Mutational analysis of a minibinder against an actinomycete 2'-5' RNA ligase

The target is a 2'-5' RNA ligase from Actinomycetes, possibly a single domain of the full protein.

Target sequence: MVEPTQTAVIVPVAAAEPAVADHRSRLDQSAAWGVPAHVTVLYPFVPPADVDPDVVRRLREACAAVPAFDCAFAECAWFGDDVLWLAPEPDRPFRALTERVCDAFPGVLPYGGRFEDVVPHLTVGEARLGSAAELRRVAAEVGVALPVATRIDRARLIAGTDHPGSWRTVAELPLGPPIPTLAGN

Starting minibinder, 66 residues: MSYFIFHNDEDLKKELLSKPNIEVEVLDEPYEDSDGNEYIDYLIFFKDLDTGKDYLITGKELKKKN

Modelled complex:
Amino acid sequence: MVEPTQTAVIVPVAAAEPAVADHRSRLDQSAAWGVPAHVTVLYPFVPPADVDPDVVRRLREACAAVPAFDCAFAECAWFGDDVLWLAPEPDRPFRALTERVCDAFPGVLPYGGRFEDVVPHLTVGEARLGSAAELRRVAAEVGVALPVATRIDRARLIAGTDHPGSWRTVAELPLGPPIPTLAGN
Amino acid sequence: MSYFIFHNDEDLKKELLSKPNIEVEVLDEPYEDSDGNEYIDYLIFFKDLDTGKDYLITGKELKKKN
């Protein structure tokens, strides 16, 4: 058994798995680590040795401050020619999750302090793990399956290493009650 | 100090609870998923003061399937 060396806070997006899982298994490093289809909230999070009951309580409180919300992943998008991802609509609640978690853990910065430019996204694949031509074919295939609509109602604390299949769920982090809307619309 | 993470390991839980110098803290959280299934999410933190090893036993128990 290998002790975890890293943690992350993610939003799992099970509804996207039919559209992306096979592509991610070849083209996304996080899938090799055992991470499901997701939007990252904060990575890296605290060192695994720092995860104690207080950290988990603070994470749960931070996530509960963001109401559960409906979301659609309606289009493919790109970082350069290198990374294919799905764009959430709306993306603001994902930004709010990151803001709340960062506020609760002020010494932890997204991507080492570059959180101002963090765009919420669900990675499908990277060109370096295949080719740009393969990613373009994948984008066309995935596009036929879009939009993917779902309720976002929780995040997860996960931990693992850089080894295959090493990442595990540590805790479920429920979001708050949804804001009442025109239900039935 | 690093936690070893175990899922639904009742044998390890029983072993750790029998140790003389073990610190235990339990968190649980009921929740309902988007399909209406009701769960309890458990985290049990063990600190073995004799060995200095820390263990986290996690579990998720389905209480009501929808």
């Amino acid at each position: 058994m290998v002790e975890p060396t890293q943690t992350a806070v993610i939003v799992p997006v099970a509804a996207a798995e039919p559209a992306v899982a096979d592509h991610r298994s070849r083209l996304d490093q996080s899938a090799a680590w055992g991470v499901p289809a997701h939007v990252t909230v904060l990575y890296p999070f605290v060192p695994p040795a720092d995860v104690d009951p207080d950290v988990v309580r603070r994470l749960r409180e931070a996530c509960a401050a963001v109401p559960a919300f409906d979301c659609a992943f309606a289009e493919c998008a790109w970082f350069g020619d290198d990374v294919l991802w799905l764009a959430p609509e709306p993306d603001r609640p994902f930004r709010a999750l990151t803001e709340r978690v960062c506020d609760a853990f002020p010494g932890v910065l997204p991507y080492g302090g570059r959180f101002e430019d963090v765009v919420p996204h669900l990675t499908v694949g990277e060109a370096r793990l295949g080719s740009a031509a393969e990613l373009r074919r994948v984008a066309a295939e995935v596009g036929v399956a879009l939009p993917v609509a779902t309720r976002i109602d929780r995040a997860r604390l996960i931990a693992g290493t850089d080894h295959p299949g090493s990442w595990r769920t540590v805790a479920e982090l429920p979001l708050g009650p949804p804001i009442p809307t025109l239900a039935g619309n | 100090m690093s936690y070893f993470i175990f899922h639904n390991d009742e044998d390890l839980k029983k072993e750790l609870l029998s140790k003389p110098n073990i610190e235990v803290e339990v968190l649980d959280e009921p929740y309902e998923d988007s399909d209406g299934n009701e769960y309890i999410d458990y985290l049990i933190f063990f600190k073995d003061l004799d060995t200095g090893k820390d263990y986290l036993i996690t579990g998720k128990e389905l209480k009501k399937k929808n």

The site on the target combines a helical region, including Pro53, Val56, Arg57 and Arg60, with strands bearing Arg154 and the stretch from Arg168 to Pro174. Loop residues such as Pro4 and Asp52 border it. All structures here are predicted, and every binding outcome is computed from them, not measured. Each step mutates the binder and compares the result with the parent sequence, the best design up to that point.

Step 1. The mutation p.Glu25Trp replaces a second-strand glutamate that lies against the target's Pro53 and forms a salt bridge with Arg57. Predicted binding is weaker. The variant cannot be placed reliably on the target, plausibly because a bulky, neutral indole cannot supply the charge pairing.

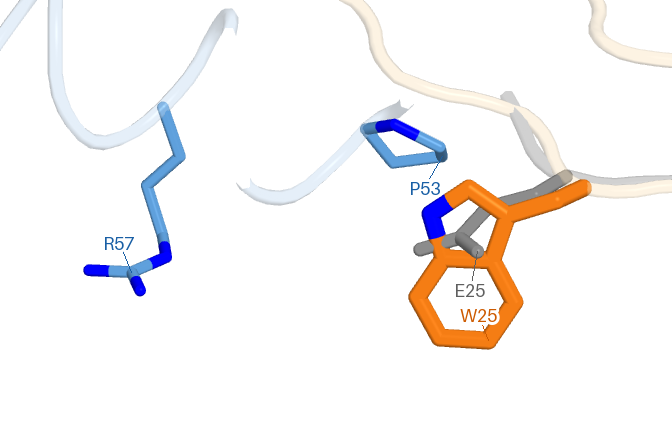
The p.Glu25Trp site beside target Pro53 and Arg57, with the old side chain in gray, the new one in orange and target residues in blue. In every panel, a dashed line is a polar contact in that particular model; a bond that most other predictions lack is treated as absent in the text.

Step 2. Leu43, on the binder's fourth strand, rests on target Val56, Val170 and Ala171. With p.Leu43Asp, the design underperforms in silico. No dependable binding mode emerges, and the likely cost is that of burying a carboxylate among nonpolar side chains.

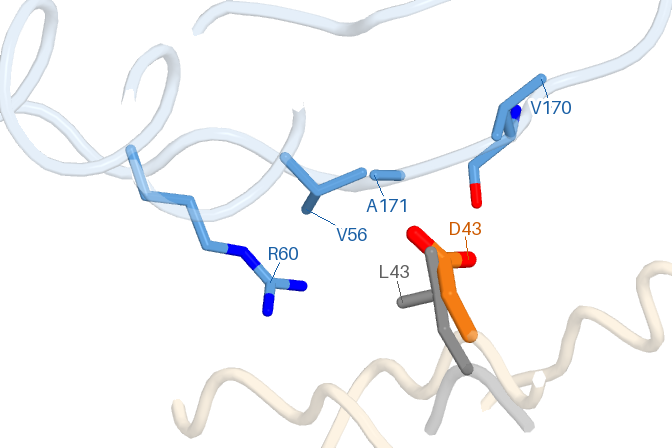
The p.Leu43Asp variant laid onto the parent's pose, with target Val56, Arg60, Val170 and Ala171.

Step 3. In a binder loop, p.Leu27Phe alters a residue that contacts Pro53 and Val56 of the target helix. Predicted binding is reduced, and the arrangement of the complex becomes uncertain. Both residues are hydrophobic, so the larger, flatter ring may simply fit the helix surface less well.

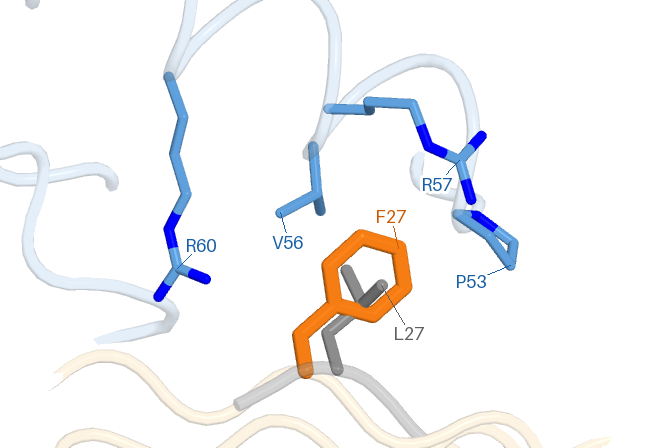
Position 27 in p.Leu27Phe, near target Pro53, Val56, Arg57 and Arg60.

Step 4. Phe45, on the fourth strand, covers target Asp52 and Pro53. The mutation p.Phe45Ile gives weaker predicted binding, with no convincing placement of the binder. Hydrophobicity alone is evidently insufficient here, and the branched shape of isoleucine may be awkward.

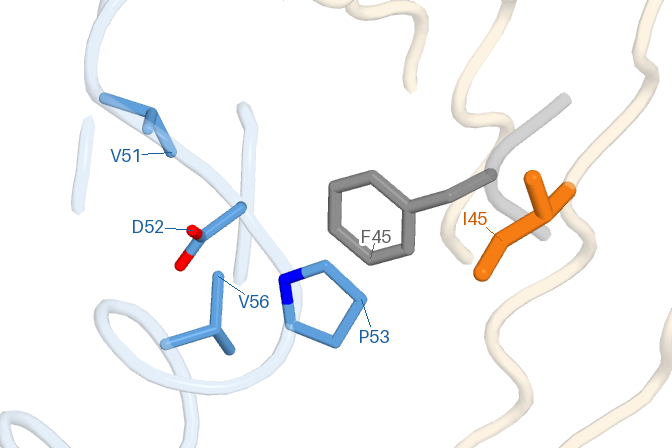
The p.Phe45Ile substitution with target Val51, Asp52, Pro53 and Val56.

Step 5. The mutation p.Leu43Tyr returns to the leucine that meets target Val56, Val170 and Ala171. Predicted binding is reduced and the docking is unreliable. Taken with the aspartate result, this suggests a patch that prefers a moderately sized aliphatic group to a charge or a large polar ring.

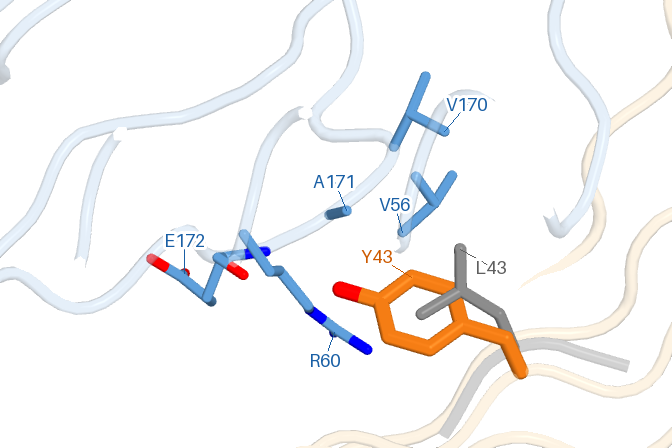
The p.Leu43Tyr variant superposed on the parent's pose, among target Val56, Val170, Ala171 and Glu172.

Step 6. With p.Phe45Ser, a small polar residue replaces the ring over target Asp52 and Pro53. Predicted binding is essentially unchanged, and the parent sequence is retained. Ser45 touches only Pro53, while binder Leu27 loses Val56 and Leu43 loses Val170. However, binder Tyr3 gains a backbone hydrogen bond to Ala49 and a contact with Val51, and Ile5 reaches Pro48. These gains may offset the losses.

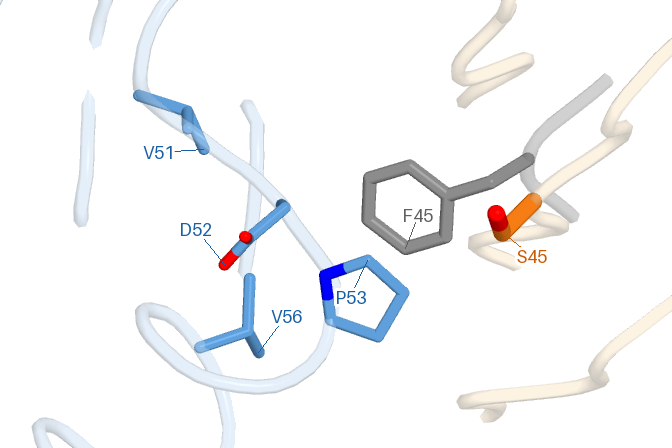
Position 45 in p.Phe45Ser, facing target Val51, Asp52, Pro53 and Val56.

Step 7. Tyr31, on the third strand, only grazes target Arg154, and p.Tyr31Phe removes its hydroxyl. The variant outperforms in silico and becomes the parent sequence. Phe31 lies against both Arg154 and Glu172. Binder Asp41 gains contact with Ala171 and binder Lys60 with Glu172, although Leu43 loses Val170. Without a hydroxyl to accommodate, the ring can probably settle closer to the aliphatic portions of the two charged side chains.

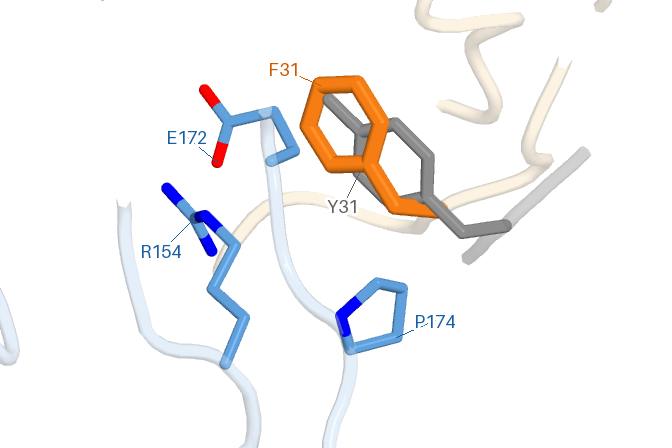
The p.Tyr31Phe mutation alongside target Arg154, Glu172 and Pro174.

Step 8. The mutation p.Phe31Arg exchanges that ring, seated on target Arg154 and Glu172, for a flexible cation. Predicted binding is much weaker, and no well-defined complex is obtained. Any attraction to Glu172 is presumably outweighed by lost ring packing and repulsion from Arg154.

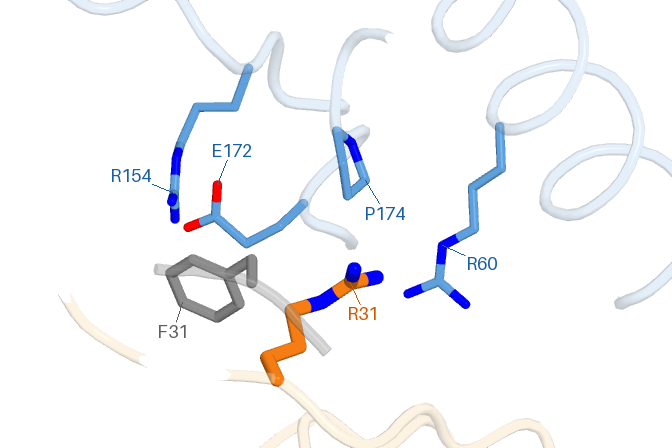
The p.Phe31Arg site with target Arg60, Arg154, Glu172 and Pro174.

Step 9. Glu29, also on the third strand, now touches target Arg60 and Pro174. Shortening it through p.Glu29Asp reduces predicted binding and leaves the binder's position in doubt. Since the charge is conserved, reach is the likely issue.

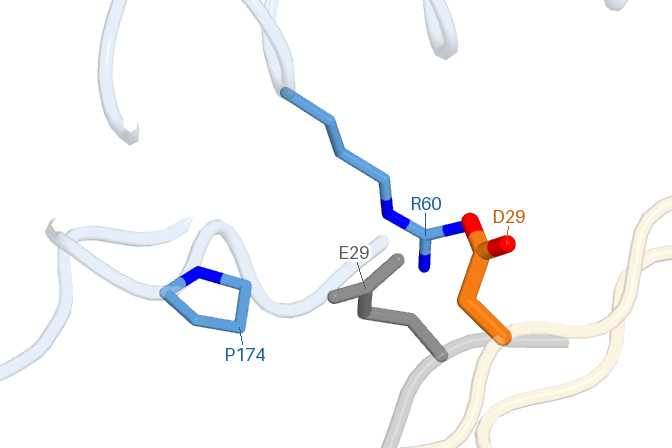
The p.Glu29Asp substitution near target Arg60 and Pro174.

Step 10. On the first strand, p.His7Phe replaces a histidine that contacts target Arg168 and hydrogen bonds to the backbone of Thr169. Predicted binding is greatly improved, and the mutation is carried forward. The hydrogen bond is gone, but Phe7 nestles among Pro4, Arg168, Thr169 and Val170. Binder Tyr3 adds a backbone hydrogen bond to Ala49 and a contact with Pro53, and Ile5 meets Pro48. Broad nonpolar packing appears to be worth more here than one polar bond, and may help seat the whole N-terminal segment.

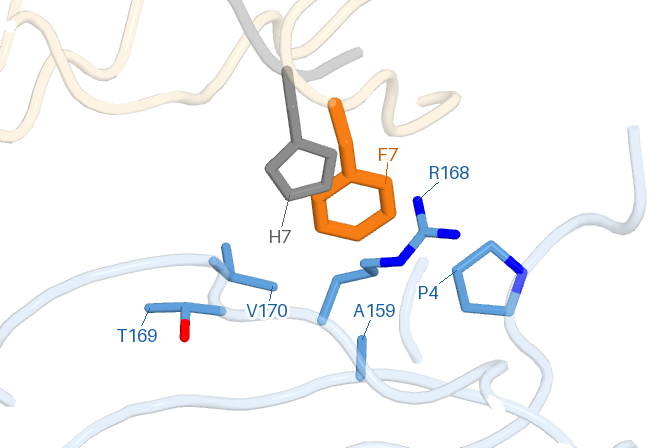
Position 7 in p.His7Phe, surrounded by target Pro4, Ala159, Arg168, Thr169 and Val170.

Step 11. The mutation p.Glu29Asp is applied to the new parent sequence, in which Glu29 still touches target Arg60 and Pro174. The variant underperforms in silico by a wide margin. Asp29 makes no persistent contact with the target, binder Asp41 loses Ala171, and binder Lys60 loses Glu172. The extra methylene of glutamate thus seems to help hold this edge of the interface in place.

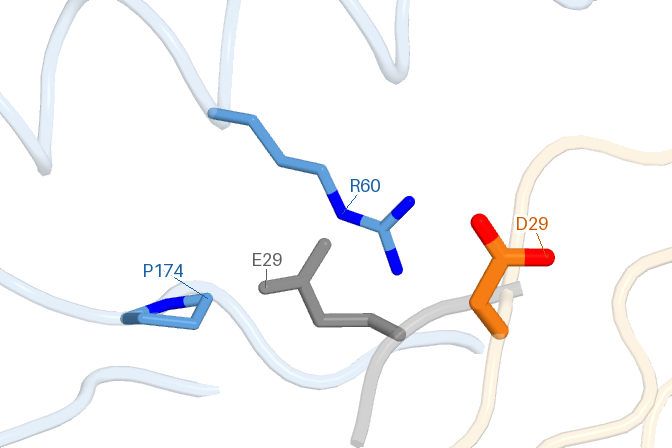
The p.Glu29Asp mutation in the Phe7 background, with target Arg60 and Pro174.

Step 12. Asp41, on the fourth strand, forms a salt bridge with target Arg60, contacts Ala171 and Glu172, and hydrogen bonds to the Glu172 backbone. Reversing its charge with p.Asp41Lys sharply reduces predicted binding, and no credible pose remains. A long cation would probably be repelled by Arg60 and be unable to reproduce the hydrogen bond.

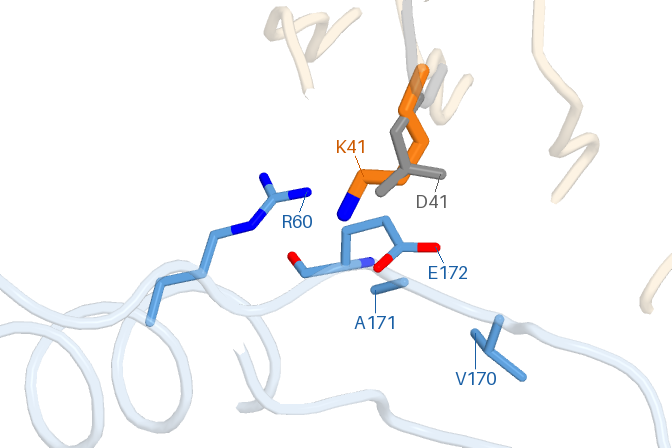
The p.Asp41Lys variant laid onto the parent's pose, near target Arg60, Val170, Ala171 and Glu172.

Step 13. The mutation p.Tyr3Leu affects a loop residue that lies on target Asp52 and Pro53 and shares a backbone hydrogen bond with Ala49. Predicted binding is far weaker. Leu3 instead touches Ala49 and Val51, binder Ile5 loses Pro48, and Phe7 loses Pro4 and Thr169. Binder Lys60 also lies near the like-charged target Arg156. The tyrosine may therefore anchor the neighbouring strand.

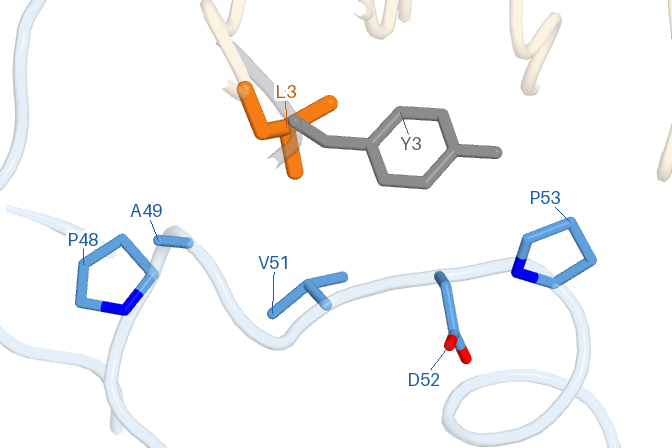
The p.Tyr3Leu site with target Pro48, Ala49, Val51, Asp52 and Pro53.

Step 14. Thr58, on the fifth strand, touches target Val170 and hydrogen bonds to its backbone. After p.Thr58Val, which swaps a hydroxyl for a methyl, predicted binding is markedly reduced. Val58 keeps the contact but not the bond. Binder Tyr3 loses Pro53, Phe7 loses Pro4 and Thr169, and Asp41 sits close to the like-charged Glu172. With side-chain size nearly constant, the hydroxyl is probably what aligns the binder here.

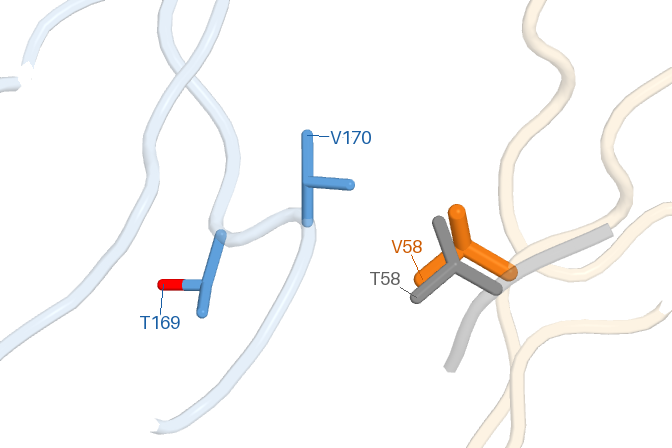
The p.Thr58Val substitution beside target Thr169 and Val170.

Step 15. The mutation p.Phe45Asp puts a carboxylate in place of the ring on target Asp52 and Pro53. The design strongly underperforms in silico. Asp45 retains only Pro53 and binder Leu27 loses Val56, although Tyr3 picks up Val51 and Phe31 picks up Arg154. Serine was tolerated in an earlier parent, so a negative charge near Asp52 is a likelier cause than loss of the ring alone.

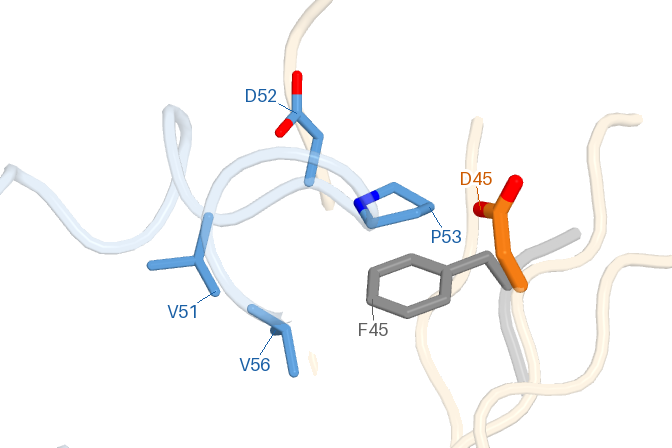
Position 45 in p.Phe45Asp, opposite target Val51, Asp52, Pro53 and Val56.

Step 16. Ser2, in the N-terminal loop, makes only marginal contact with target Ala49. Predicted binding is weaker with p.Ser2Leu. Leu2 is just as peripheral, and the contacts do not explain the decline.

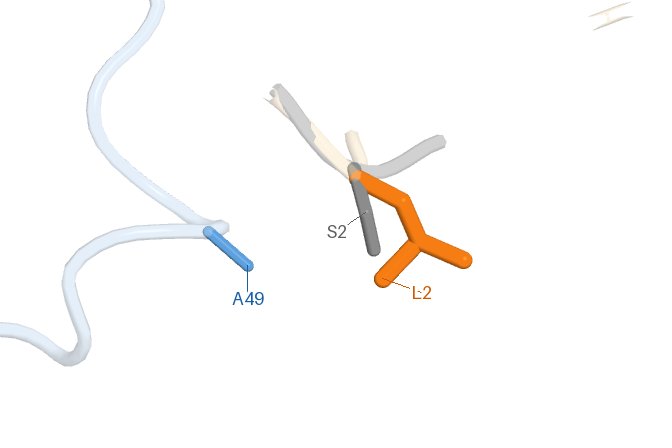
The p.Ser2Leu mutation near target Ala49.

Step 17. The mutation p.Asp41Asn neutralizes the residue that pairs with target Arg60, contacts Ala171 and Glu172, and bonds to the Glu172 backbone. Predicted binding is stronger, and the variant is adopted. Asn41 preserves the Ala171 and Glu172 contacts and the hydrogen bond. Its salt bridge disappears, as do the contact and salt bridge between binder Lys60 and Glu172. Flanked by Arg60 and Glu172, this position may suit a short neutral amide better than either charge.

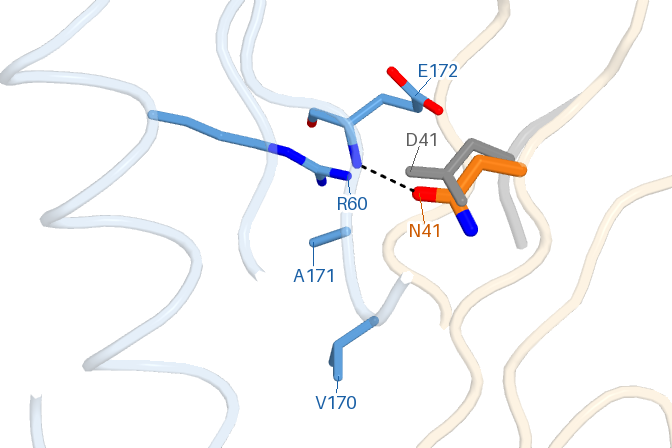
The p.Asp41Asn site with target Arg60, Val170, Ala171 and Glu172.

The best design overall is p.His7Phe/p.Tyr31Phe/p.Asp41Asn. It has a confidently modelled interface and far stronger predicted binding than the starting minibinder.

Final sequence: MSYFIFFNDEDLKKELLSKPNIEVEVLDEPFEDSDGNEYINYLIFFKDLDTGKDYLITGKELKKKN

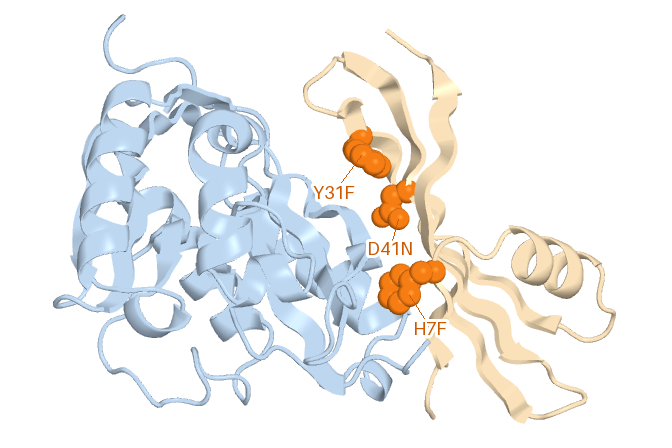
The final complex, with the target in pale blue, the binder in pale orange and the side chains that differ from the start as orange spheres.

Along the target's strands, the predictions favor nonpolar rings at two binder positions: Phe7 against Pro4 and Arg168 to Val170, and Phe31 against Arg154 and Glu172. They also favor short, neutral side chains that hydrogen bond to the target backbone, Thr58 at Val170 and Asn41 at Glu172. Leu43 bridges these strands and Val56. Around the target's Pro53, the preferred binder residues are Tyr3, Leu27 and Phe45, although serine at 45 was tolerated in the starting design. Glutamates suit positions 25 and 29, the first pairing with Arg57 and the second reaching Arg60 and Pro174.

The predictions disfavor cations at binder positions 31 and 41, carboxylates at 43 and 45, and bulky rings at 25, 27 and 43. They likewise argue against shortening Glu29, removing the Thr58 hydroxyl, or placing leucine at 2 or 3 or isoleucine at 45.